An arginine near the N-terminus stood out on the largely helical, acid-rich site of the target, damage-inducible protein DinB from Flavobacteriaceae. The binder was an antibody Fv. Every structure and binding effect here was computed, not measured.

Target: MVEYRRATVELKNITSNLNEDEFSKIRDLKTIDPDCKSILTVVNHCIQCGYTYANYIDALTKDSTWLEYDKTNTNPLLAIEELDKMLDYTESILEKISHFTDKELQQFQIKVRWQVTYDVEQLLEHAIVHVLRHRLQIENFLKD

Starting Fv: VH: QITLKESGPTLVKPTQTLTLTCTFSGFSLSTSYVRLSWIRQPPGKALEWLASIYSEDEKYYNPSLKSRLTVTKDTSKNQVVLTMTNMDPVDTATYYCARVWMLHFLYWGQGTLVTVSS VL: DIQMTQSPSSLSTSVGDRVTITCRASQDIYDRLAWYQQKPGKAPKLLIYDATNLESGVASRFSGSGSGTDFTFTISSLQPEDVATYFCQQHPPYTYTFGQGTKLEIK

The predicted pose of the binder on its target:
């Protein structure tokens, strides 16, 4: 969680300096991916994916619930708040599994909808890298 | 089992500085990020948010009280500390620490009554 | 700064009755509203978050509805243990405001 929050703080910082027009501006006209057209779509994509990764981990527990995230935040300050909510949700799920040993955690297999299998640590590493990639994407948008 | 406990003086004189400590049990600040807020409630009145700390670089204060408030984490002691300067009788309240969860207050300490009088 | 106006300030009803408490925000807060229960001498307890979501372990007779500026908290069938003060709370980015509270009593 420490690294995930650290990566997310960097994303929050560049987002907090934007007004609504800068946030929603279409910046990549060449992409076919609707999640990559603007800073707004990239940030909301990071939030949605974060809940998805957490939900996959929660599915390892007896009392798992799938928290569906379907909001689109058009205000950058509200989007930052939703990033913090997503991290809290993820941390609460990791607390549920904190009694497992590292060996036990490595034995769990999480098959995701894009046909990759992760253990818990690998999925968390994927989540961190996902945030870092999209922060770089946003930084490139702002260079223009 | 995560628990929070407020500690500090129960009686403070006007103009003195109040220092309150929130101590966590069942959790380590060195291995987990615990986001915490301080909230007070004057006797028979509404709750008032004072401050939140997410990290040493992410602190938030009630704008009406900001000049009087400082919040810090001490990970070695598993504690969060609130300092409030220039206390006045109107600051008499029960002071709570609460863990922030999805930007709401899910876990609360039992509270500590602080009386400000001469 | 966002102000929360809660109504009524007190309410006295019978066991089994439906209870309704309202909260109005001074500006659009979307779904960013929570409801708390506070019994005398105790810390507040979270019941409802994001306007409509029931917190884990909270009885199903409690519910929340609304968005924007107008929010409603409902107890479908009042129980004796529900005697308490109820508060709404909004959370704009990094600041929080609470309603004045509704004291609920049984006749």
């Amino acid at each position: 969680m420490v690294e995930y929050r650290r990566a997310t703080v960097e994303l929050k910082n560049i987002t907090s300096n934007l007004n609504e027009d800068e946030f929603s501006k279409i910046r990549d006209l060449k992409t076919i991916d609707p999640d990559c057209k603007s800073i707004l779509t990239v940030v909301n994509h990071c939030i949605q994916c974060g809940y998805t990764y957490a939900n996959y981990i929660d599915a390892l527990t007896k009392d798992s619930t799938w928290l569906e995230y379907d909001k689109t935040n058009t205000n950058p300050l509200l989007a930052i708040e939703e990033l913090d909510k997503m991290l809290d949700y993820t941390e609460s799920i990791l607390e549920k599994i904190s009694h497992f040993t590292d060996k036990e955690l490595q034995q769990f297999q999480i098959k995701v909808r894009w046909q990759v299998t992760y253990d818990v640590e690998q999925l968390l590493e994927h989540a961190i890298v996902h945030v870092l990639r999209h922060r770089l994407q946003i930084e490139n948008f702002l260079k223009d | 089992q995560i628990t929070l406990k407020e500690s500090g003086p129960t009686l403070v004189k006007p103009t003195q500085t109040l220092t309150l400590t929130c101590t966590f049990s069942g959790f380590s600040l060195s291995t987990s990020y615990v986001r915490l807020s301080w909230i007070r409630q004057p006797p028979g009145k509404a709750l008032e948010w004072l401050a939140s700390i997410y990290s040493e670089d992410e602190k938030y204060y009630n704008p009406s009280l900001k000049s009087r408030l400082t919040v810090t984490k001490d990970t070695s002691k598993n504690q969060v500390v609130l300092t409030m300067t220039n206390m006045d009788p109107v600051d008499t309240a029960t002071y709570y620490c609460a863990r922030v969860w999805m930007l709401h207050f899910l876990y609360w300490g039992q509270g500590t009554l602080v009386t400000v009088s001469s | 700064d966002i102000q929360m106006t809660q109504s009524p300030s007190s309410l006295s009803t019978s066991v089994g009755d439906r209870v309704t408490i309202t909260c109005r925000a001074s500006q659009d807060i979307y779904d960013r509203l929570a409801w708390y229960q506070q019994k005398p001498g105790k810390a507040p307890k979270l019941l409802i978050y994001d306007a409509t979501n029931l917190e884990s372990g909270v009885a199903s007779r409690f519910s929340g509805s609304g968005s924007g500026t107008d929010f409603t908290f409902t107890i479908s069938s009042l129980q004796p243990e529900d005697v308490a003060t109820y508060f709404c709370q909004q959370h704009p980015p990094y600041t929080y405001t609470f309603g004045q509270g509704t004291k609920l009593e049984i006749k």

H: and L: mark the binder's heavy and light chains, each numbered sequentially. Target residues, such as that arginine, Arg5, carry no prefix.

## Variant 1: L:Pro92

The L:Pro92 to Ile variant was predicted to be a stronger binder than the start and became the current lead. In CDR-L3, proline had only grazed Glu81, and isoleucine only grazed Leu78. The benefit may have been indirect, as neighbouring L:His91 and L:Tyr94 now packed against Glu81.

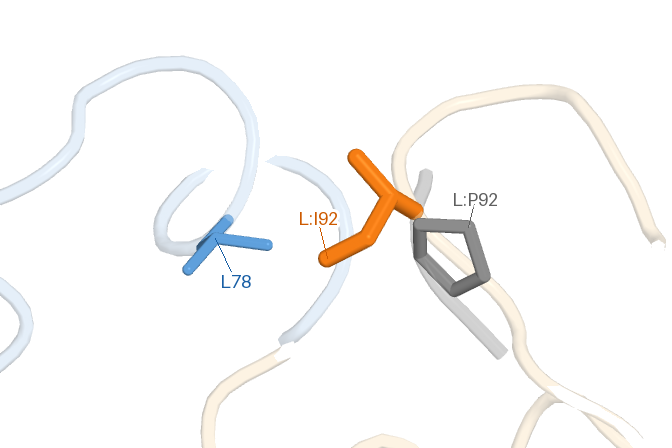
L:Pro92 to Ile, with the old side chain gray, the new one orange and target Leu78 blue. Each close-up shows one of several predicted models, with close polar atoms joined by dashes; the text goes by what most predictions agree on, which may be fewer bonds.

## Variant 2: L:His91

L:His91 to Gln left the modelled hold on the target looser than the current lead's. The CDR-L3 histidine had hydrogen-bonded to Glu81 and rested against it, whereas glutamine hardly reached it. L:Arg32 also lost its contacts with Leu78, which may have contributed.

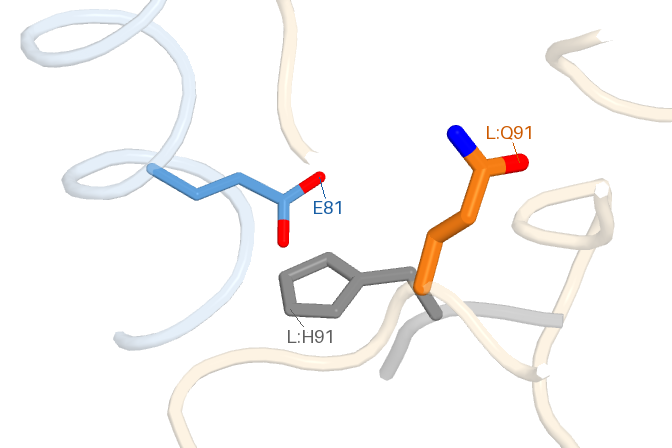
L:His91 to Gln beside target Glu81.

## Variant 3: L:Asp31

The L:Asp31 to Thr variant was computed to bind far less tightly than the current lead. The CDR-L1 aspartate had formed a salt bridge with Lys71, which neutral threonine could not reproduce. No reliable pose emerged, so the cause stayed uncertain.

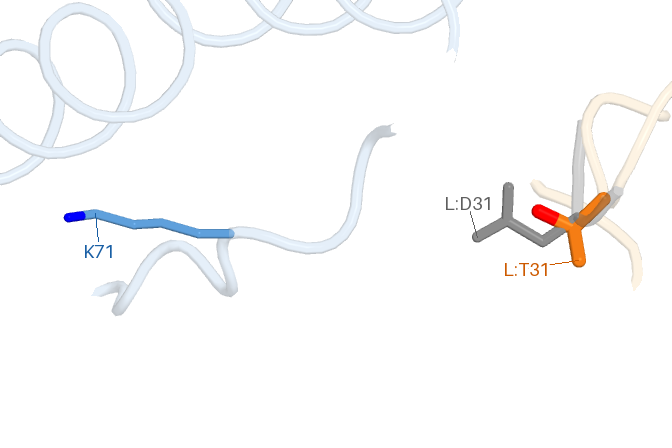
L:Asp31 to Thr, shown with target Lys71.

## Variant 4: H:Leu103

With H:Leu103 to Gly, the Fv was predicted to bind more readily, and the replacement was kept. Leucine in CDR-H3 had packed against Glu81 and Lys85; glycine merely brushed them. Removing a greasy side chain from charged surroundings may have let the loop settle, as H:Trp101 gained packing against Ser92 and H:Met102 against Tyr51. The L:Asp31 bridge to Lys71 disappeared, suggesting that its loss alone did not explain variant 3.

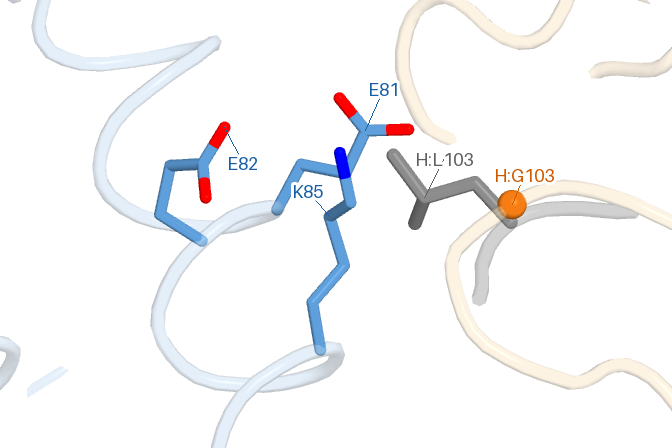
H:Leu103 to Gly near target Glu81, Glu82 and Lys85.

## Variant 5: L:Pro93

Following L:Pro93 to Phe, predicted affinity stayed near that of the current lead, which kept proline. Proline in CDR-L3 had lain against Leu77 and Glu81; phenylalanine covered Leu77 and Leu78 and made a backbone hydrogen bond to Glu81. Losses elsewhere, including the L:Arg32 salt bridge to Glu81, may have offset this.

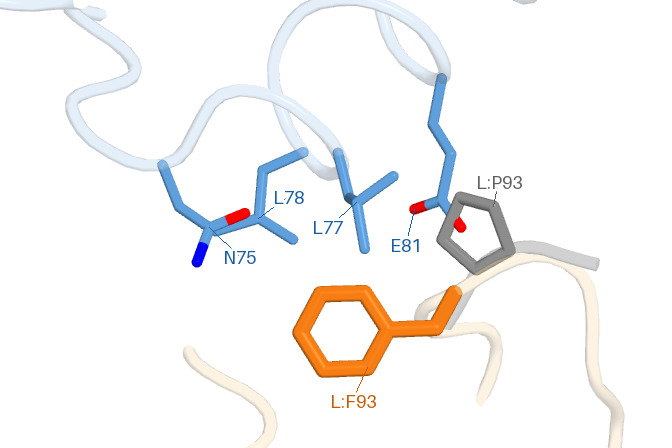
L:Pro93 to Phe with target Asn75, Leu77, Leu78 and Glu81.

## Variant 6: H:Phe27 and H:Ser55

The variant combining H:Phe27 to Arg and H:Ser55 to Ala was a stronger predicted binder and became the current lead. In CDR-H1, phenylalanine had made no lasting contact, while arginine paired with oppositely charged Glu91 and lay against Glu95. In CDR-H2, alanine kept serine's packing against Arg5 but not its hydrogen bond, and the backbones of H:Leu29 and H:Ser30 now bonded to Arg5. Neither replacement was tried alone, so the credit could not be divided.

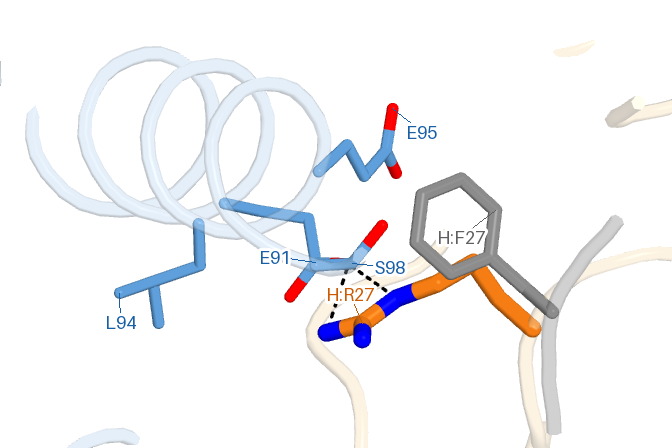
H:Phe27 to Arg with target Glu91, Leu94, Glu95 and Ser98.

## Variant 7: H:Arg35

H:Arg35 to Glu left the computed hold far looser than the current lead's, with no dependable pose. The CDR-H1 arginine had rested on Asp84 and formed a salt bridge with Asp88. A glutamate there was probably repelled by these acids.

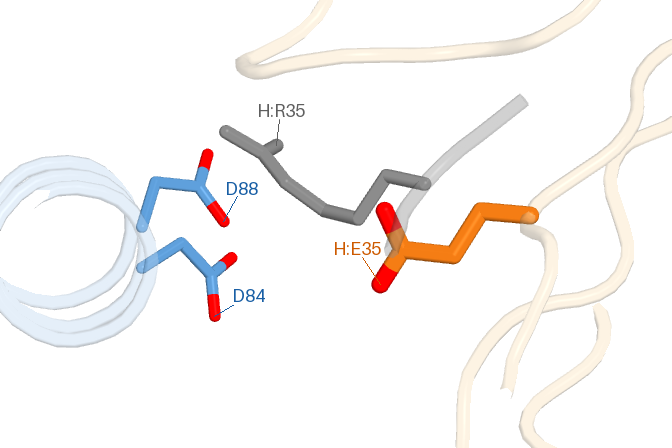
H:Arg35 to Glu, shown with target Asp84 and Asp88.

## Variant 8: L:His91

The L:His91 to Asn variant was expected to bind about as tightly as the current lead and was not adopted. Asparagine gave up histidine's hydrogen bond to Glu81 and made no persistent contact. That bond therefore seemed dispensable here, and its loss was a doubtful explanation for glutamine's result in an earlier lead.

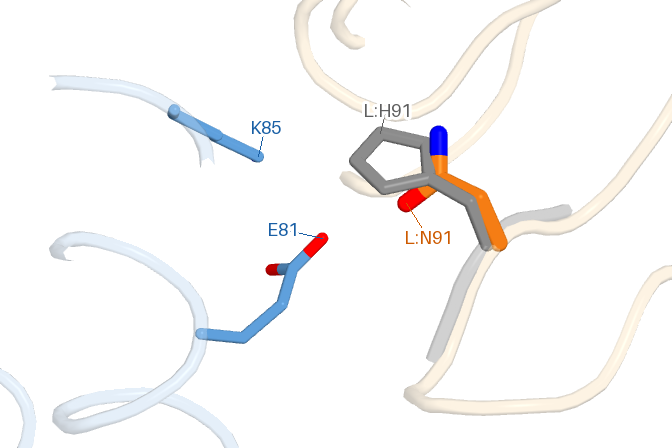
L:His91 to Asn with target Glu81 and Lys85.

## Variant 9: H:Ser30 and H:Tyr33

With H:Ser30 to Tyr and H:Tyr33 to Arg, both in CDR-H1, the Fv was modelled to bind far less readily than the current lead. H:Tyr33 had nestled among Met1, Arg5, Asp84, Leu87, Asp88 and Glu91, hydrogen-bonding to Asp84. Arginine instead lay on Val2, near the like charge of Arg6. H:Tyr30 traded serine's backbone bond to Arg5 for packing against Met1, Glu91 and Leu94, and H:Arg27 lost its grip on Glu91 and Glu95.

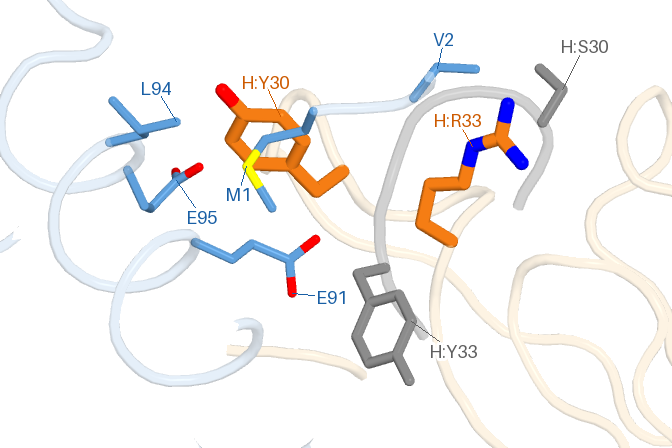
H:Tyr33 to Arg and H:Ser30 to Tyr with target Met1, Val2, Glu91, Leu94 and Glu95, the old binder laid onto the new pose.

## Variant 10: H:Met102

After H:Met102 to Phe, computed affinity was roughly maintained, and the current lead kept methionine. Both CDR-H3 residues packed against Tyr51 and Lys85 and bonded to Asp88 through the backbone. The ring also pressed on Asp88 and Tyr89, so the site seemed to accept extra bulk without rewarding it.

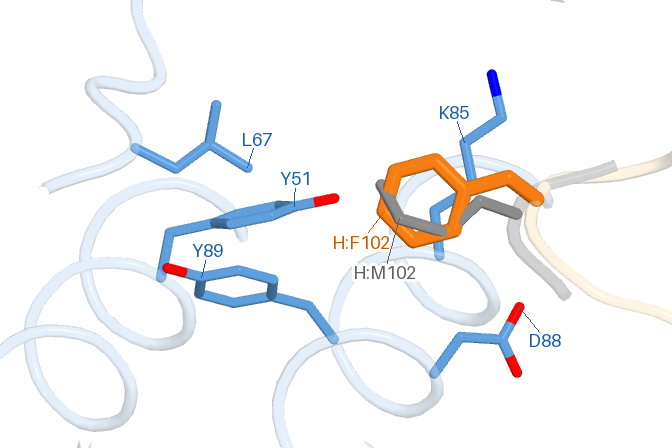
H:Met102 to Phe among target Tyr51, Lys85, Asp88 and Tyr89.

## Variant 11: H:Glu58

The H:Glu58 to Arg variant was predicted to be a far weaker binder than the current lead and could not be placed with confidence. Although close to Asp84, the CDR-H2 glutamate had paired with Lys12 and leaned on Val9. Reversing its charge plausibly turned attraction to Lys12 into repulsion.

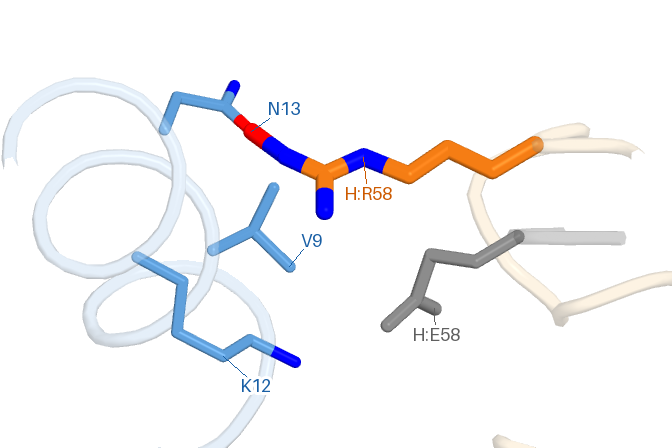
H:Glu58 to Arg, shown with target Val9, Lys12 and Asn13.

## Variant 12: H:Ser32 and H:Tyr33

H:Ser32 to Asn together with H:Tyr33 to Lys left the predicted hold much looser than the current lead's. Asparagine lost serine's backbone bond to Arg5 and only skimmed Val2. Lysine retained just Met1 and Glu91 of tyrosine's partners, and H:Arg27 again let go of Glu91 and Glu95. A flexible cation may have been a poor substitute for the ring, though neither paired variant isolated that effect.

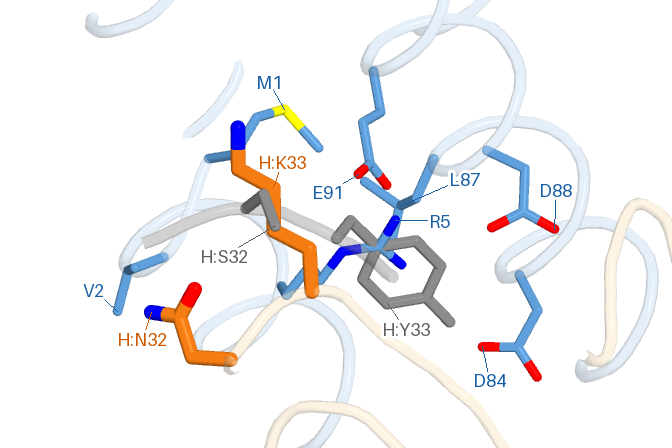
H:Tyr33 to Lys and H:Ser32 to Asn with target Met1, Val2, Arg5, Asp84 and Glu91.

## Variant 13: H:Ser32

The H:Ser32 to Tyr variant was computed to bind less tightly than the current lead. Tyrosine reached Glu91, but the backbone bonds to Arg5 from this position, H:Leu29 and H:Ser30 were lost. The larger side chain may have reshaped CDR-H1.

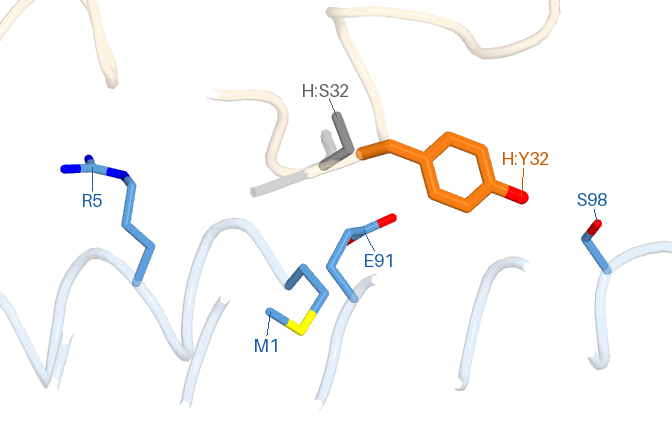
H:Ser32 to Tyr with target Met1, Arg5, Glu91 and Ser98.

## Variant 14: H:Ser32

With H:Ser32 to Asp, the Fv was expected to bind less readily than the current lead. Aspartate lay against Val2, and the same backbone bonds vanished, along with the H:Arg27 bridge to Glu91, although the H:Tyr33 backbone picked up Arg5. Every substitute for H:Ser32 lost its bond to Arg5, suggesting that small serine suited the loop's shape.

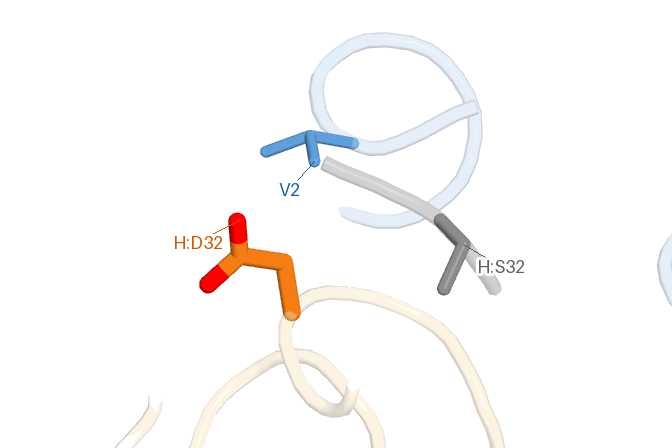
H:Ser32 to Asp beside target Val2, the old binder laid onto the new pose.

## Variant 15: H:Arg27 and H:Arg99

Following H:Arg27 to Asn and H:Arg99 to Tyr, predicted affinity fell far below the current lead's. The arginines, in CDR-H1 and CDR-H3, had formed salt bridges with Glu91 and Glu95 respectively. Losing positive charge opposite this acidic patch was a likely cause, but there was no trustworthy pose, and the replacements' effects could not be separated.

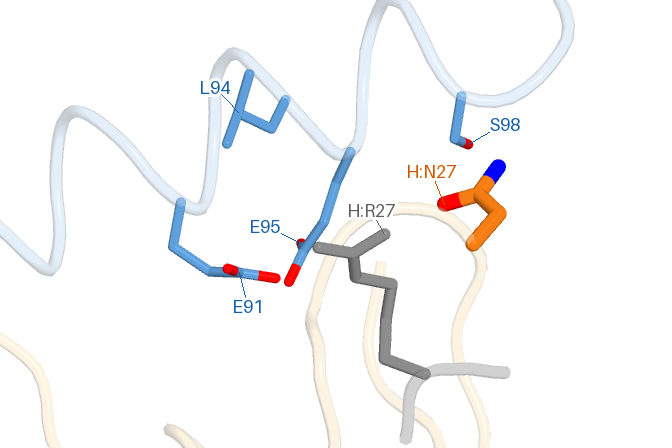
H:Arg27 to Asn with target Glu91, Leu94, Glu95 and Ser98, the variant laid onto the earlier design's pose.

## Variant 16: H:Ala55 and L:Pro93

The variant carrying H:Ala55 to Arg and L:Pro93 to Leu was a weaker modelled binder than the current lead. Alanine had sat against Arg5; arginine only grazed Val9, and H:Leu29 and H:Ser30 lost their bonds to Arg5. Leucine exchanged proline's packing against Glu81 for the contacts phenylalanine had made in variant 5. That resemblance cast suspicion on the arginine, without proof.

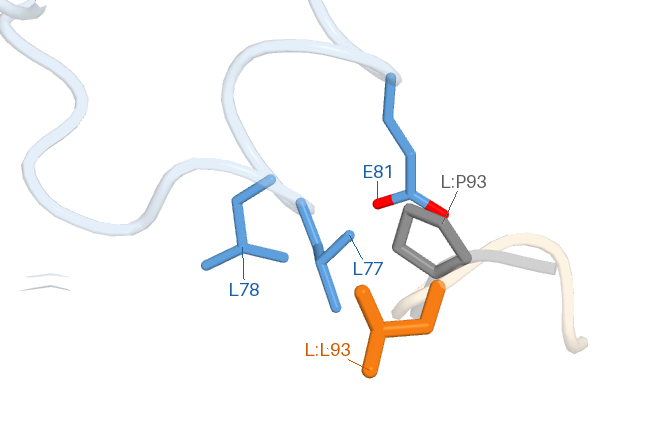
L:Pro93 to Leu with target Leu77, Leu78 and Glu81.

## Variant 17: L:Tyr30

L:Tyr30 to Trp left the predicted hold about as it was, and the current lead kept tyrosine. Either ring in CDR-L1 rested on Leu78 and no other contact changed, so tyrosine apparently covered that leucine well enough.

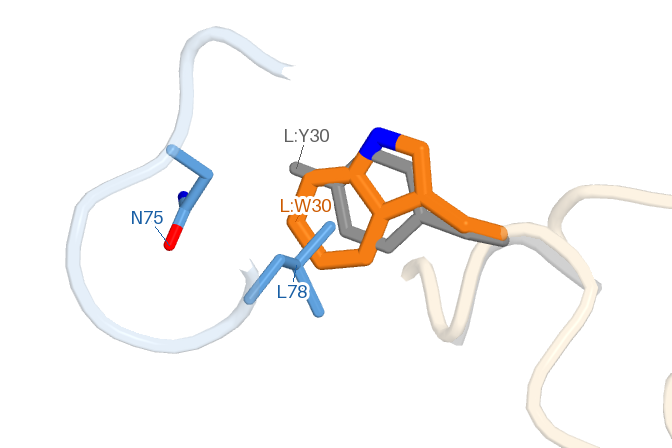
L:Tyr30 to Trp near target Asn75 and Leu78.

## The final design and the target's preferences

Variant 6 was the best overall, predicted to bind far better than the start through a confidently modelled interface. It carried L:Pro92 to Ile, H:Leu103 to Gly, H:Phe27 to Arg and H:Ser55 to Ala.

Final Fv: VH: QITLKESGPTLVKPTQTLTLTCTFSGRSLSTSYVRLSWIRQPPGKALEWLASIYAEDEKYYNPSLKSRLTVTKDTSKNQVVLTMTNMDPVDTATYYCARVWMGHFLYWGQGTLVTVSS VL: DIQMTQSPSSLSTSVGDRVTITCRASQDIYDRLAWYQQKPGKAPKLLIYDATNLESGVASRFSGSGSGTDFTFTISSLQPEDVATYFCQQHIPYTYTFGQGTKLEIK

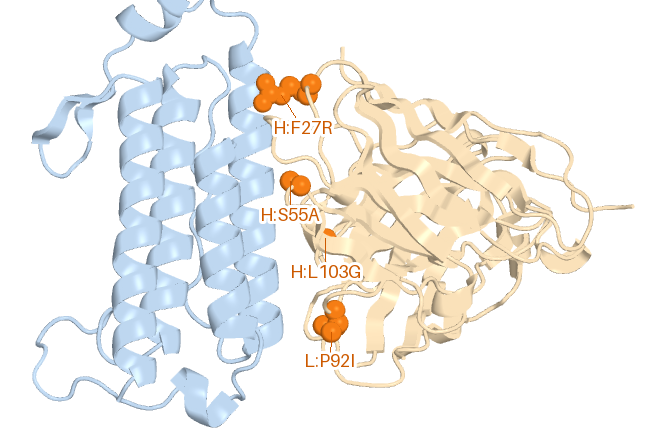
The final complex, with the target pale blue, the binder pale orange and side chains that differ from the start as orange spheres.

The predictions favored matched charges: H:Arg27, H:Arg35 and H:Arg99 facing Glu91, Asp88 and Glu95, and H:Glu58 facing Lys12. They also favored aromatic H:Tyr33 between Arg5 and the acidic helix, with small residues at H:32 and H:55 and the CDR-H1 backbone bonded to Arg5. The evidence for H:27, H:33, H:55 and H:99 came only from paired replacements.

Elsewhere, the models preferred glycine at H:103 beside the large hydrophobic H:Trp101 and H:Met102, isoleucine at L:92 and, for unclear reasons, aspartate at L:31. Larger rings at H:102, L:30 and L:93 were tolerated without predicted gain. The changes to avoid were reversing or removing the matched charges, putting a cation at H:33, enlarging the small residues around Arg5, and placing glutamine at L:91.